# Nanobody replacements against a HicB-like antitoxin

The target is a protein containing a HicB-like antitoxin domain, from a toxin-antitoxin system. Its site combines an exposed β-strand edge, flanking loops and a neighbouring helix.

Target sequence: MFIPAALHKDEHSAYGVTIPDLPGCFSCGDTVEEAVANARSAAYMHIDGMIEDGGFKNLAVSSIADLSQEPDYHGATWVMIEIDPAKISRQQIRFNVSWPQYLLDRVDEYTSANHETRSGFLAKAALLTMNQA

Starting nanobody (VHH): QVQLQESGGGLVQAGGSLRLSCTASGRTSSIAAMGWFRQAPGKEREFVATVIWFAPYTDYADSVKGRFTISRDNAKNTVYLQMNSLKPEDTAVYYCAAGLGYFGGGRFLEFYWGQGTQVTVSS

This is the structural model for those sequences.
Amino acid sequence: MFIPAALHKDEHSAYGVTIPDLPGCFSCGDTVEEAVANARSAAYMHIDGMIEDGGFKNLAVSSIADLSQEPDYHGATWVMIEIDPAKISRQQIRFNVSWPQYLLDRVDEYTSANHETRSGFLAKAALLTMNQA
Amino acid sequence: QVQLQESGGGLVQAGGSLRLSCTASGRTSSIAAMGWFRQAPGKEREFVATVIWFAPYTDYADSVKGRFTISRDNAKNTVYLQMNSLKPEDTAVYYCAAGLGYFGGGRFLEFYWGQGTQVTVSS
Repeated sequence: MFIPAALHKDEHSAYGVTIPDLPGCFSCGDTVEEAVANARSAAYMHIDGMIEDGGFKNLAVSSIADLSQEPDYHGATWVMIEIDPAKISRQQIRFNVSWPQYLLDRVDEYTSANHETRSGFLAKAALLTMNQA
Repeated sequence: QVQLQESGGGLVQAGGSLRLSCTASGRTSSIAAMGWFRQAPGKEREFVATVIWFAPYTDYADSVKGRFTISRDNAKNTVYLQMNSLKPEDTAVYYCAAGLGYFGGGRFLEFYWGQGTQVTVSS
């Protein structure tokens, strides 16, 4: 899916980016390409924060035609940022794993002691591992 | 490669005021937001305030709204935090932060920290 982003540049500044459909989401870059890449990263992190806080239902997409009429966006250059719906979906997906029995027994002992589920443990471990780098 | 230098911390009585400053140096051309965090002894670092470098947008933690005001001087690469009506619970090390993006709730994209400045509010 694609969402509109307003690109701003003064003569002596970097490119600033505002995402109208994600209020409070801002980024910048030295080039248009950097600014858009940073805006895309900020958008995913903003949506993750909204989901974590329990306020995210779905991503609304405004039209540039309507947005360009607003005084706050006068003179902006518009770009479309691609958002992968799978990266923001909270849909439950089932998958199968094959583990050595000793590992599953250890995980079951841990999750029981900590009042967690296998699914919750796996999701937590995946997030921790992906965020270490 | 951004360096942040805080100043203006100190000791003040409850109800008093302080003004913190933070100046950015190095590769400052791509800063989208600057702001402040604080860490009290035995507590996690928490968001205080931020200002966007290219838009008239500010954000504040609920605990400081109406008492603290953040402002910026782009020509000096400096952000200021005016702290009024200070309380003992405002006692903390205050850290400046700068980032390439801001996405709400005190969350920055690719950010740098200052060394911190101590603020102590006596009762």

Numbering is sequential along each chain, with no antibody scheme. All structures and changes in binding are predictions, not measurements. Each mutant is made from, and compared with, the best design so far, called the reference.

At the start, the binder's CDR3 pairs its backbone with the target strand at Phe26 and Cys28, while binder Phe103 rests against the helix. CDR2 gathers around target Phe26, and CDR1 reaches target Asp30.

## Phe54Ser and Tyr102Val

The predicted verdict on Phe54Ser with Tyr102Val is a large loss. Binder Phe54 covers target Gly16, Val17, Phe26 and Ser27, and binder Tyr102 shares a backbone hydrogen bond with target Phe26. The mutant cannot be placed reliably. Removing both rings plausibly costs buried surface, but their effects cannot be separated.

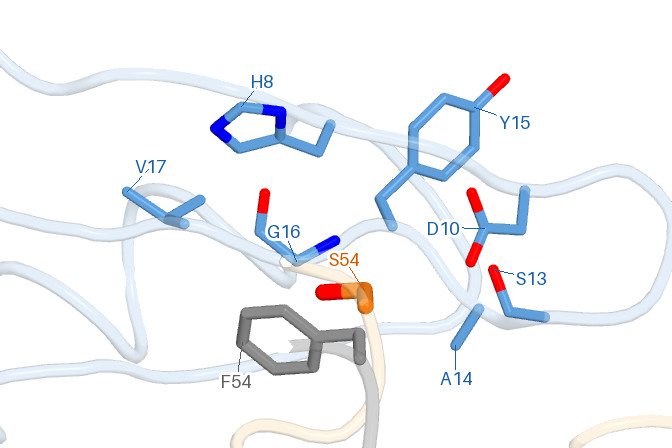
Phe54Ser near target Gly16 and Val17, with the old side chain gray, the new one orange and target residues blue. The close-ups each come from a single predicted structure, whose polar contacts are dashed; the description keeps to bonds found in a majority of the models.

## Arg27His and Ser29His

Predicted binding by the Arg27His and Ser29His mutant resembles that of the reference, which stays. Binder position 27 gives up a marginal contact with target Asp30. Binder His29 keeps serine's hydrogen bond to Asp30 and adds a backbone bond to target Ala14, for no evident net benefit.

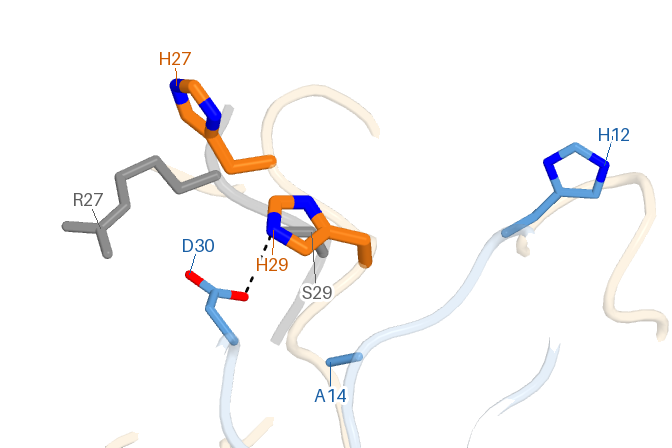
Ser29His and Arg27His with target His12, Ala14 and Asp30.

## Ser29Leu and Ser30Ile

The Ser29Leu and Ser30Ile mutant is expected to bind about as tightly as the reference, and is not kept. Both serines' hydrogen bonds to target Asp30 disappear. Binder Leu29 instead leans on target Ser13, and binder Ile30 grazes target Cys28 and Asp30, suggesting that those bonds are replaceable.

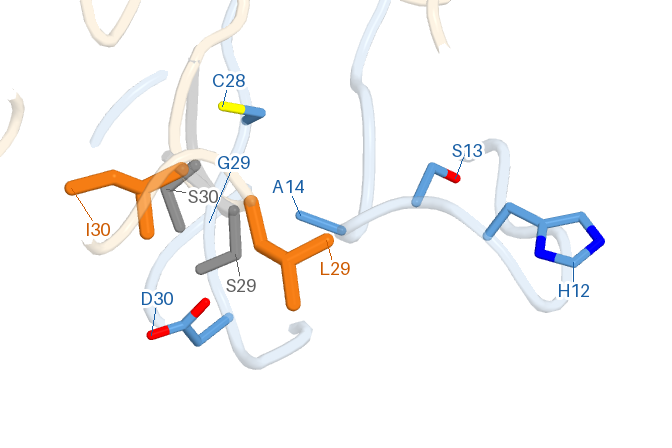
Ser29Leu and Ser30Ile with target Ser13, Cys28 and Asp30.

## Tyr102Leu and Phe103Leu

Given Tyr102Leu and Phe103Leu, modelled binding drops sharply. In the reference, binder Tyr102 pairs with the target strand and Phe103 lies against target Ala42, Met45 and His46. No dependable complex emerges for the mutant. Leucine is hydrophobic too, so ring size or shape may matter at one or both positions.

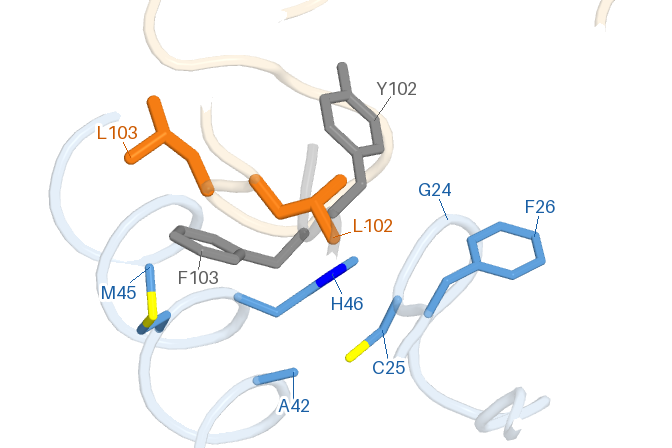
Phe103Leu and Tyr102Leu with target Phe26, Ala42, Met45 and His46.

## Ala55Ser and Leu100Pro

For Ala55Ser with Leu100Pro, the computed verdict is a gain, and this mutant becomes the reference. Binder Ser55 meets target Phe26 more fully than alanine does. Binder Pro100 retains the backbone hydrogen bond with target Cys28, and its ring may stiffen CDR3 in a suitable shape.

Elsewhere, binder Arg27 gains a salt bridge to target Glu34, while binder Ser30 and Phe103 lose hydrogen bonds to target Asp30 and His46, respectively. Neither replacement can be credited alone.

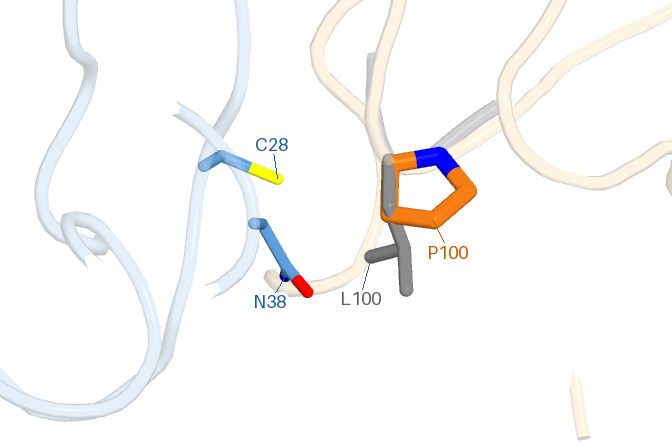
Leu100Pro with target Cys28 and Asn38, the old binder overlaid on the new pose.

## Ile52Val and Tyr57Met

Predicted binding by the Ile52Val and Tyr57Met mutant trails that of the reference. Both binder positions still touch target Phe26, and Met57 also keeps target Gly24, but binder Ser55 loses its contact with Phe26. The smaller side chains may enclose that ring less snugly.

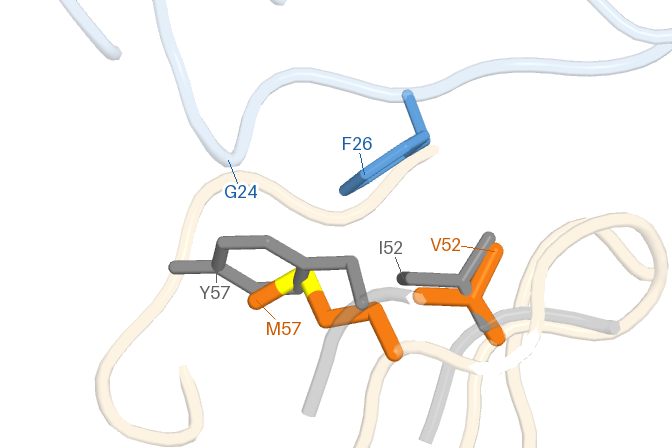
Tyr57Met and Ile52Val with target Gly24 and Phe26.

## Ile52Pro and Gly104Ser

The Ile52Pro and Gly104Ser mutant is predicted to bind far less tightly than the reference. Beforehand, binder Ile52 touches target Phe26 and binder Gly104 bonds backbone to backbone with target Gly24; afterwards, the binder's placement is uncertain. Proline may distort the strand entering CDR2, though serine could also contribute.

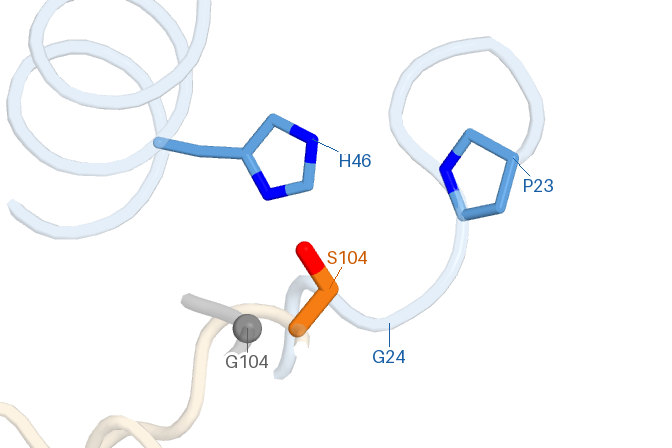
Gly104Ser with target Pro23, Gly24 and His46.

## Phe108His

With Phe108His, computed binding drops. Binder Phe108 has no stable target contact, and histidine only brushes target Met45. The binder shifts, however, parting its Ser55 from target Phe26 and its Leu109 from target Ser41. Phenylalanine may therefore support CDR3 from within the nanobody.

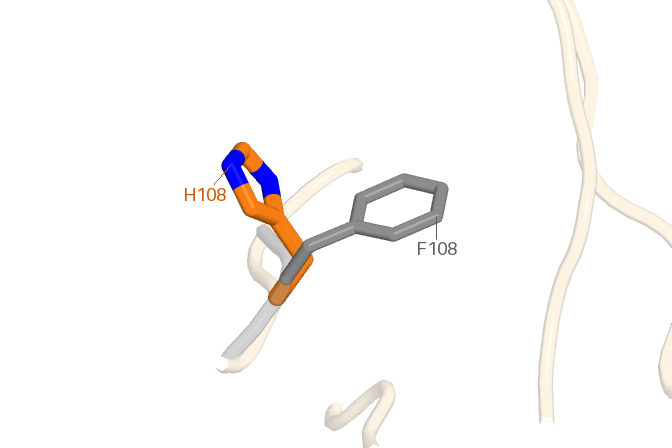
Phe108His, with no target residue close enough to be drawn.

## Ile31Lys

Ile31Lys registers a predicted gain and joins the reference. Both side chains make only glancing contact with target Cys28, so the contacts do not explain the result. Lysine might suit a solvent-facing position near the target's acidic Asp30 and Glu34, but no new salt bridge appears.

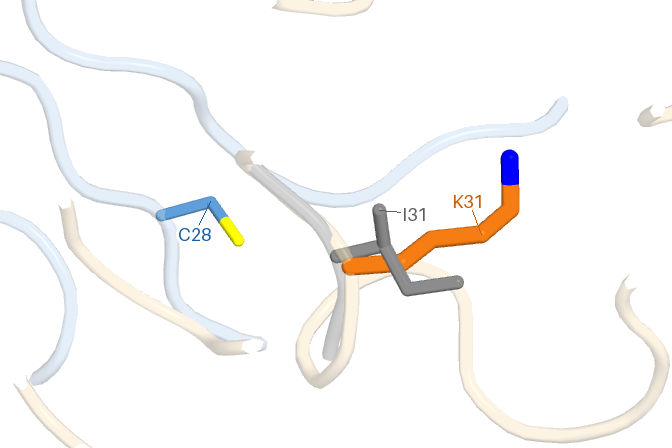
Ile31Lys with target Cys28.

## Tyr102Trp and Phe108Leu

Modelled binding by the Tyr102Trp and Phe108Leu mutant falls far behind that of the reference. Binder Trp102 keeps the backbone bond to target Phe26, presses against that residue and adds a hydrogen bond to the backbone of target Gly24. Binder position 108 stays clear of the target, and binder Ala32 loses target Ser27.

The added contacts evidently do not ensure a gain. Tryptophan's bulk or the loss of support from Phe108 could be responsible.

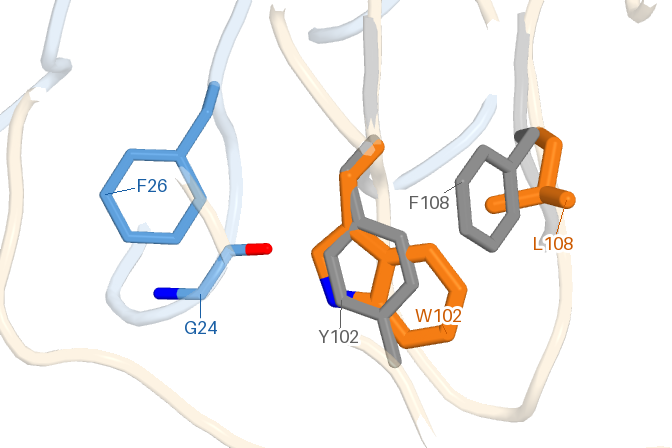
Tyr102Trp and Phe108Leu with target Gly24 and Phe26.

## Phe54His and Gly104Tyr

The Phe54His and Gly104Tyr mutant is expected to bind more tightly than the reference, and replaces it. Binder His54 loses target His8 but still covers Gly16, Val17 and Phe26, and its polar ring adds a hydrogen bond to the Val17 backbone.

Binder Tyr104 trades glycine's backbone bond with target Gly24 for one to target His46. It lies along target His46, Gly49, Met50 and Asp53 and hydrogen-bonds to Asp53. A glycine in a helix leaves room for a ring, which may explain the fit, although either replacement could supply the gain.

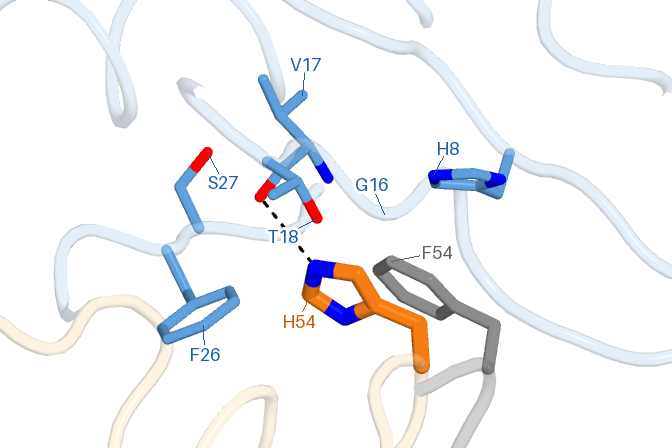
Phe54His with target His8, Gly16, Val17 and Phe26.

## Ile52Thr and Phe103Asp

Given Ile52Thr and Phe103Asp, predicted binding falls steeply, and no trustworthy arrangement is found. The original binder residues meet largely nonpolar surfaces, at target Phe26 and around target Met45 respectively. Both replacements are more polar, and burying aspartate's charge is likely to be especially costly.

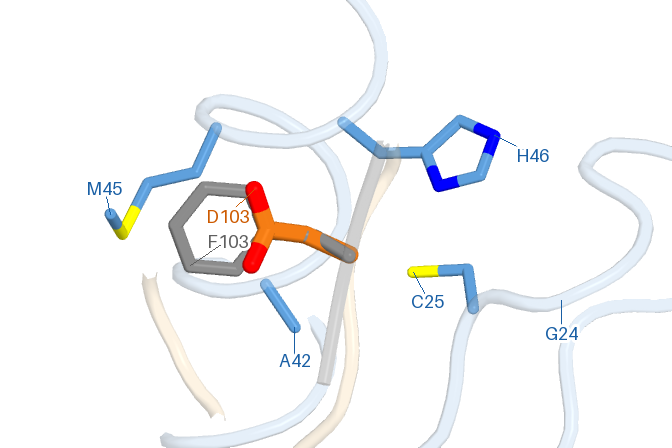
Phe103Asp with target Ala42, Met45 and His46.

## Ile52Leu and Tyr57Phe

The modelled verdict on Ile52Leu with Tyr57Phe is a large loss. Both original binder residues adjoin target Phe26, with Tyr57 also reaching target Gly24, but the mutant has no reliable placement. Moving a branch and removing a hydroxyl are conservative changes, which suggests that at least one position is exacting.

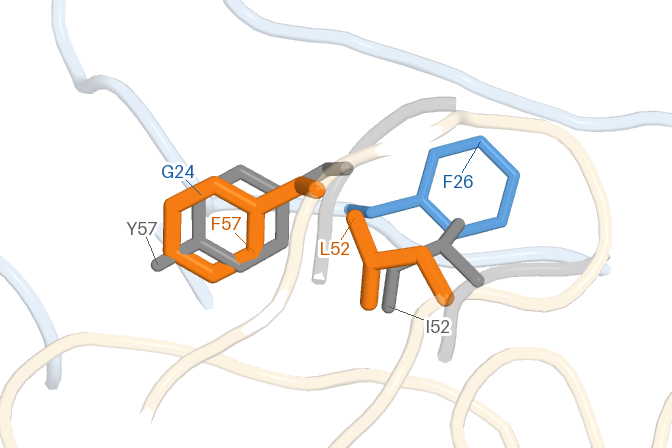
Tyr57Phe and Ile52Leu with target Gly24 and Phe26.

## Arg107Leu

The Arg107Leu mutant is computed to bind much less tightly than the reference. Binder Arg107 only skims target Glu52, and leucine makes no lasting contact. Binder Thr28 also loses its hydrogen bond to the backbone of target Ala14. These small changes hardly explain the loss, though positive charge may help near target Glu52 and Asp53.

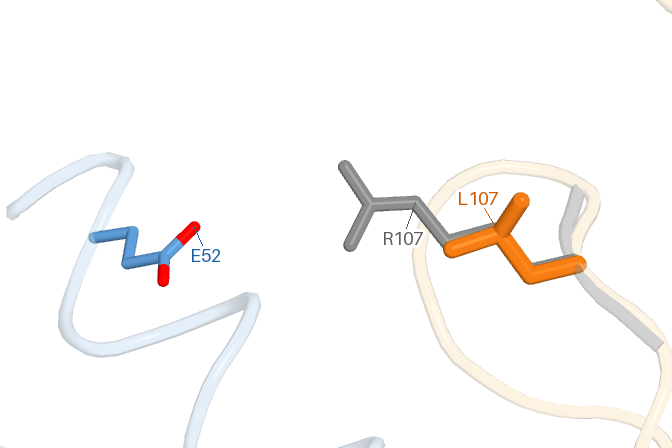
Arg107Leu with target Glu52.

## His54Leu

With His54Leu, expected binding drops heavily. Binder Leu54 touches target Asp10, abandoning histidine's contacts with target Gly16, Val17 and Phe26 and its bond to the Val17 backbone. Binder Ser55 also parts from Phe26, and binder Thr28 loses its bond to target Ala14. A flat ring seems to fit this strand surface better than a branched chain.

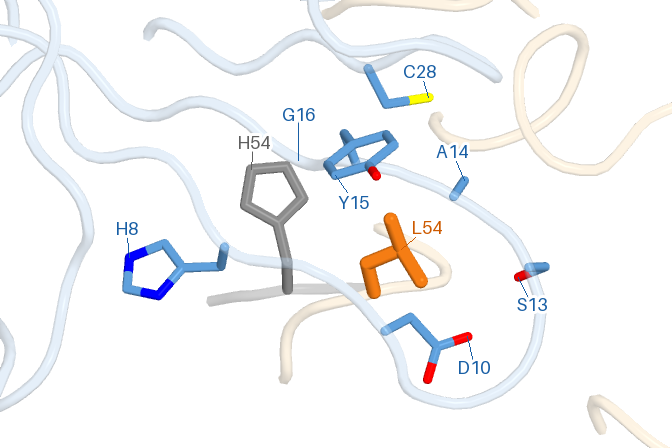
His54Leu with target His8, Asp10 and Gly16.

## Phe103His

Phe103His comes out as a large predicted loss. Binder His103 keeps target Met45 and His46 but loses Ala42. Hydrogen bonds from binder Tyr104 to target Asp53 and binder Thr28 to target Ala14 disappear, although binder Arg107 gains a salt bridge to Asp53. This helix patch apparently prefers the larger, nonpolar ring.

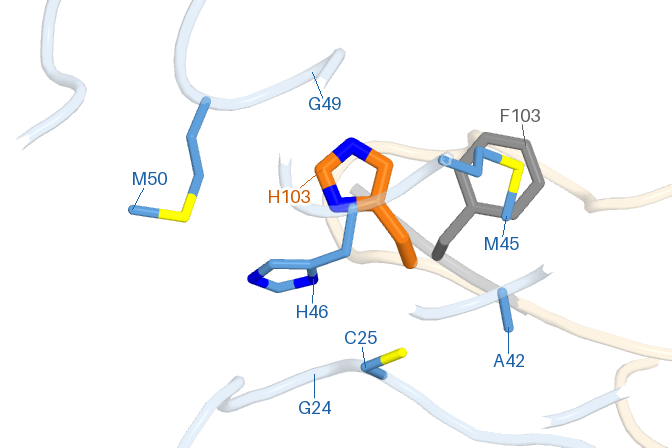
Phe103His with target Ala42, Met45 and His46.

## Ile31Lys, Phe54His, Ala55Ser, Leu100Pro and Gly104Tyr together

The best design overall carries these five replacements. Its predicted binding is far better than the starting design's, with moderate confidence in the modelled interface. Its framework also contributes: binder Arg45 hydrogen-bonds to target Ala113 and His115, and binder Trp113 to target Asn114.

Final sequence: QVQLQESGGGLVQAGGSLRLSCTASGRTSSKAAMGWFRQAPGKEREFVATVIWHSPYTDYADSVKGRFTISRDNAKNTVYLQMNSLKPEDTAVYYCAAGPGYFYGGRFLEFYWGQGTQVTVSS

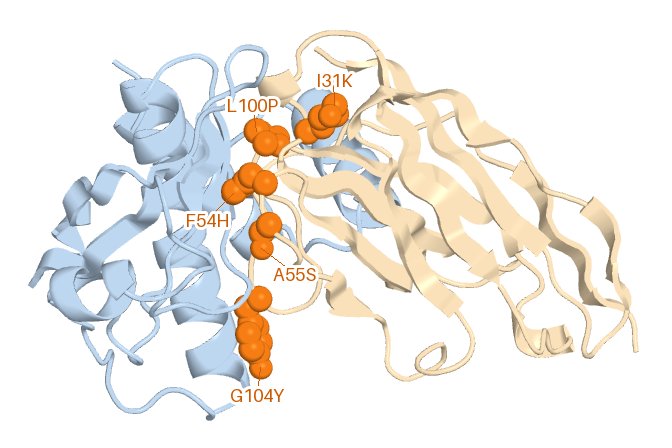
The whole final complex, with the target pale blue, the binder pale orange and side chains that differ from the start as orange spheres.

## What this target wants from a binder

The predictions favor a CDR3 that pairs with the target's strand edge through Pro100 and Tyr102 and covers the helix with nonpolar Phe103 and hydrogen-bonding Tyr104. Around target Phe26, they favor binder Ile52, Ser55 and Tyr57, plus a ring at position 54, where histidine can also bond to the target backbone. Of these preferences, only those at 54 and 103 are supported by single replacements. Binder Lys31, Arg107 and Phe108 are also favored despite little direct contact, while binder positions 27, 29 and 30 tolerate the changes tried.

The predictions argue against polar residues at binder position 103, leucine at 54 or 107, and histidine at 108. Binder Ile52, Tyr57 and Tyr102 are best left alone, since every mutant altering them fares worse, though always alongside a second replacement.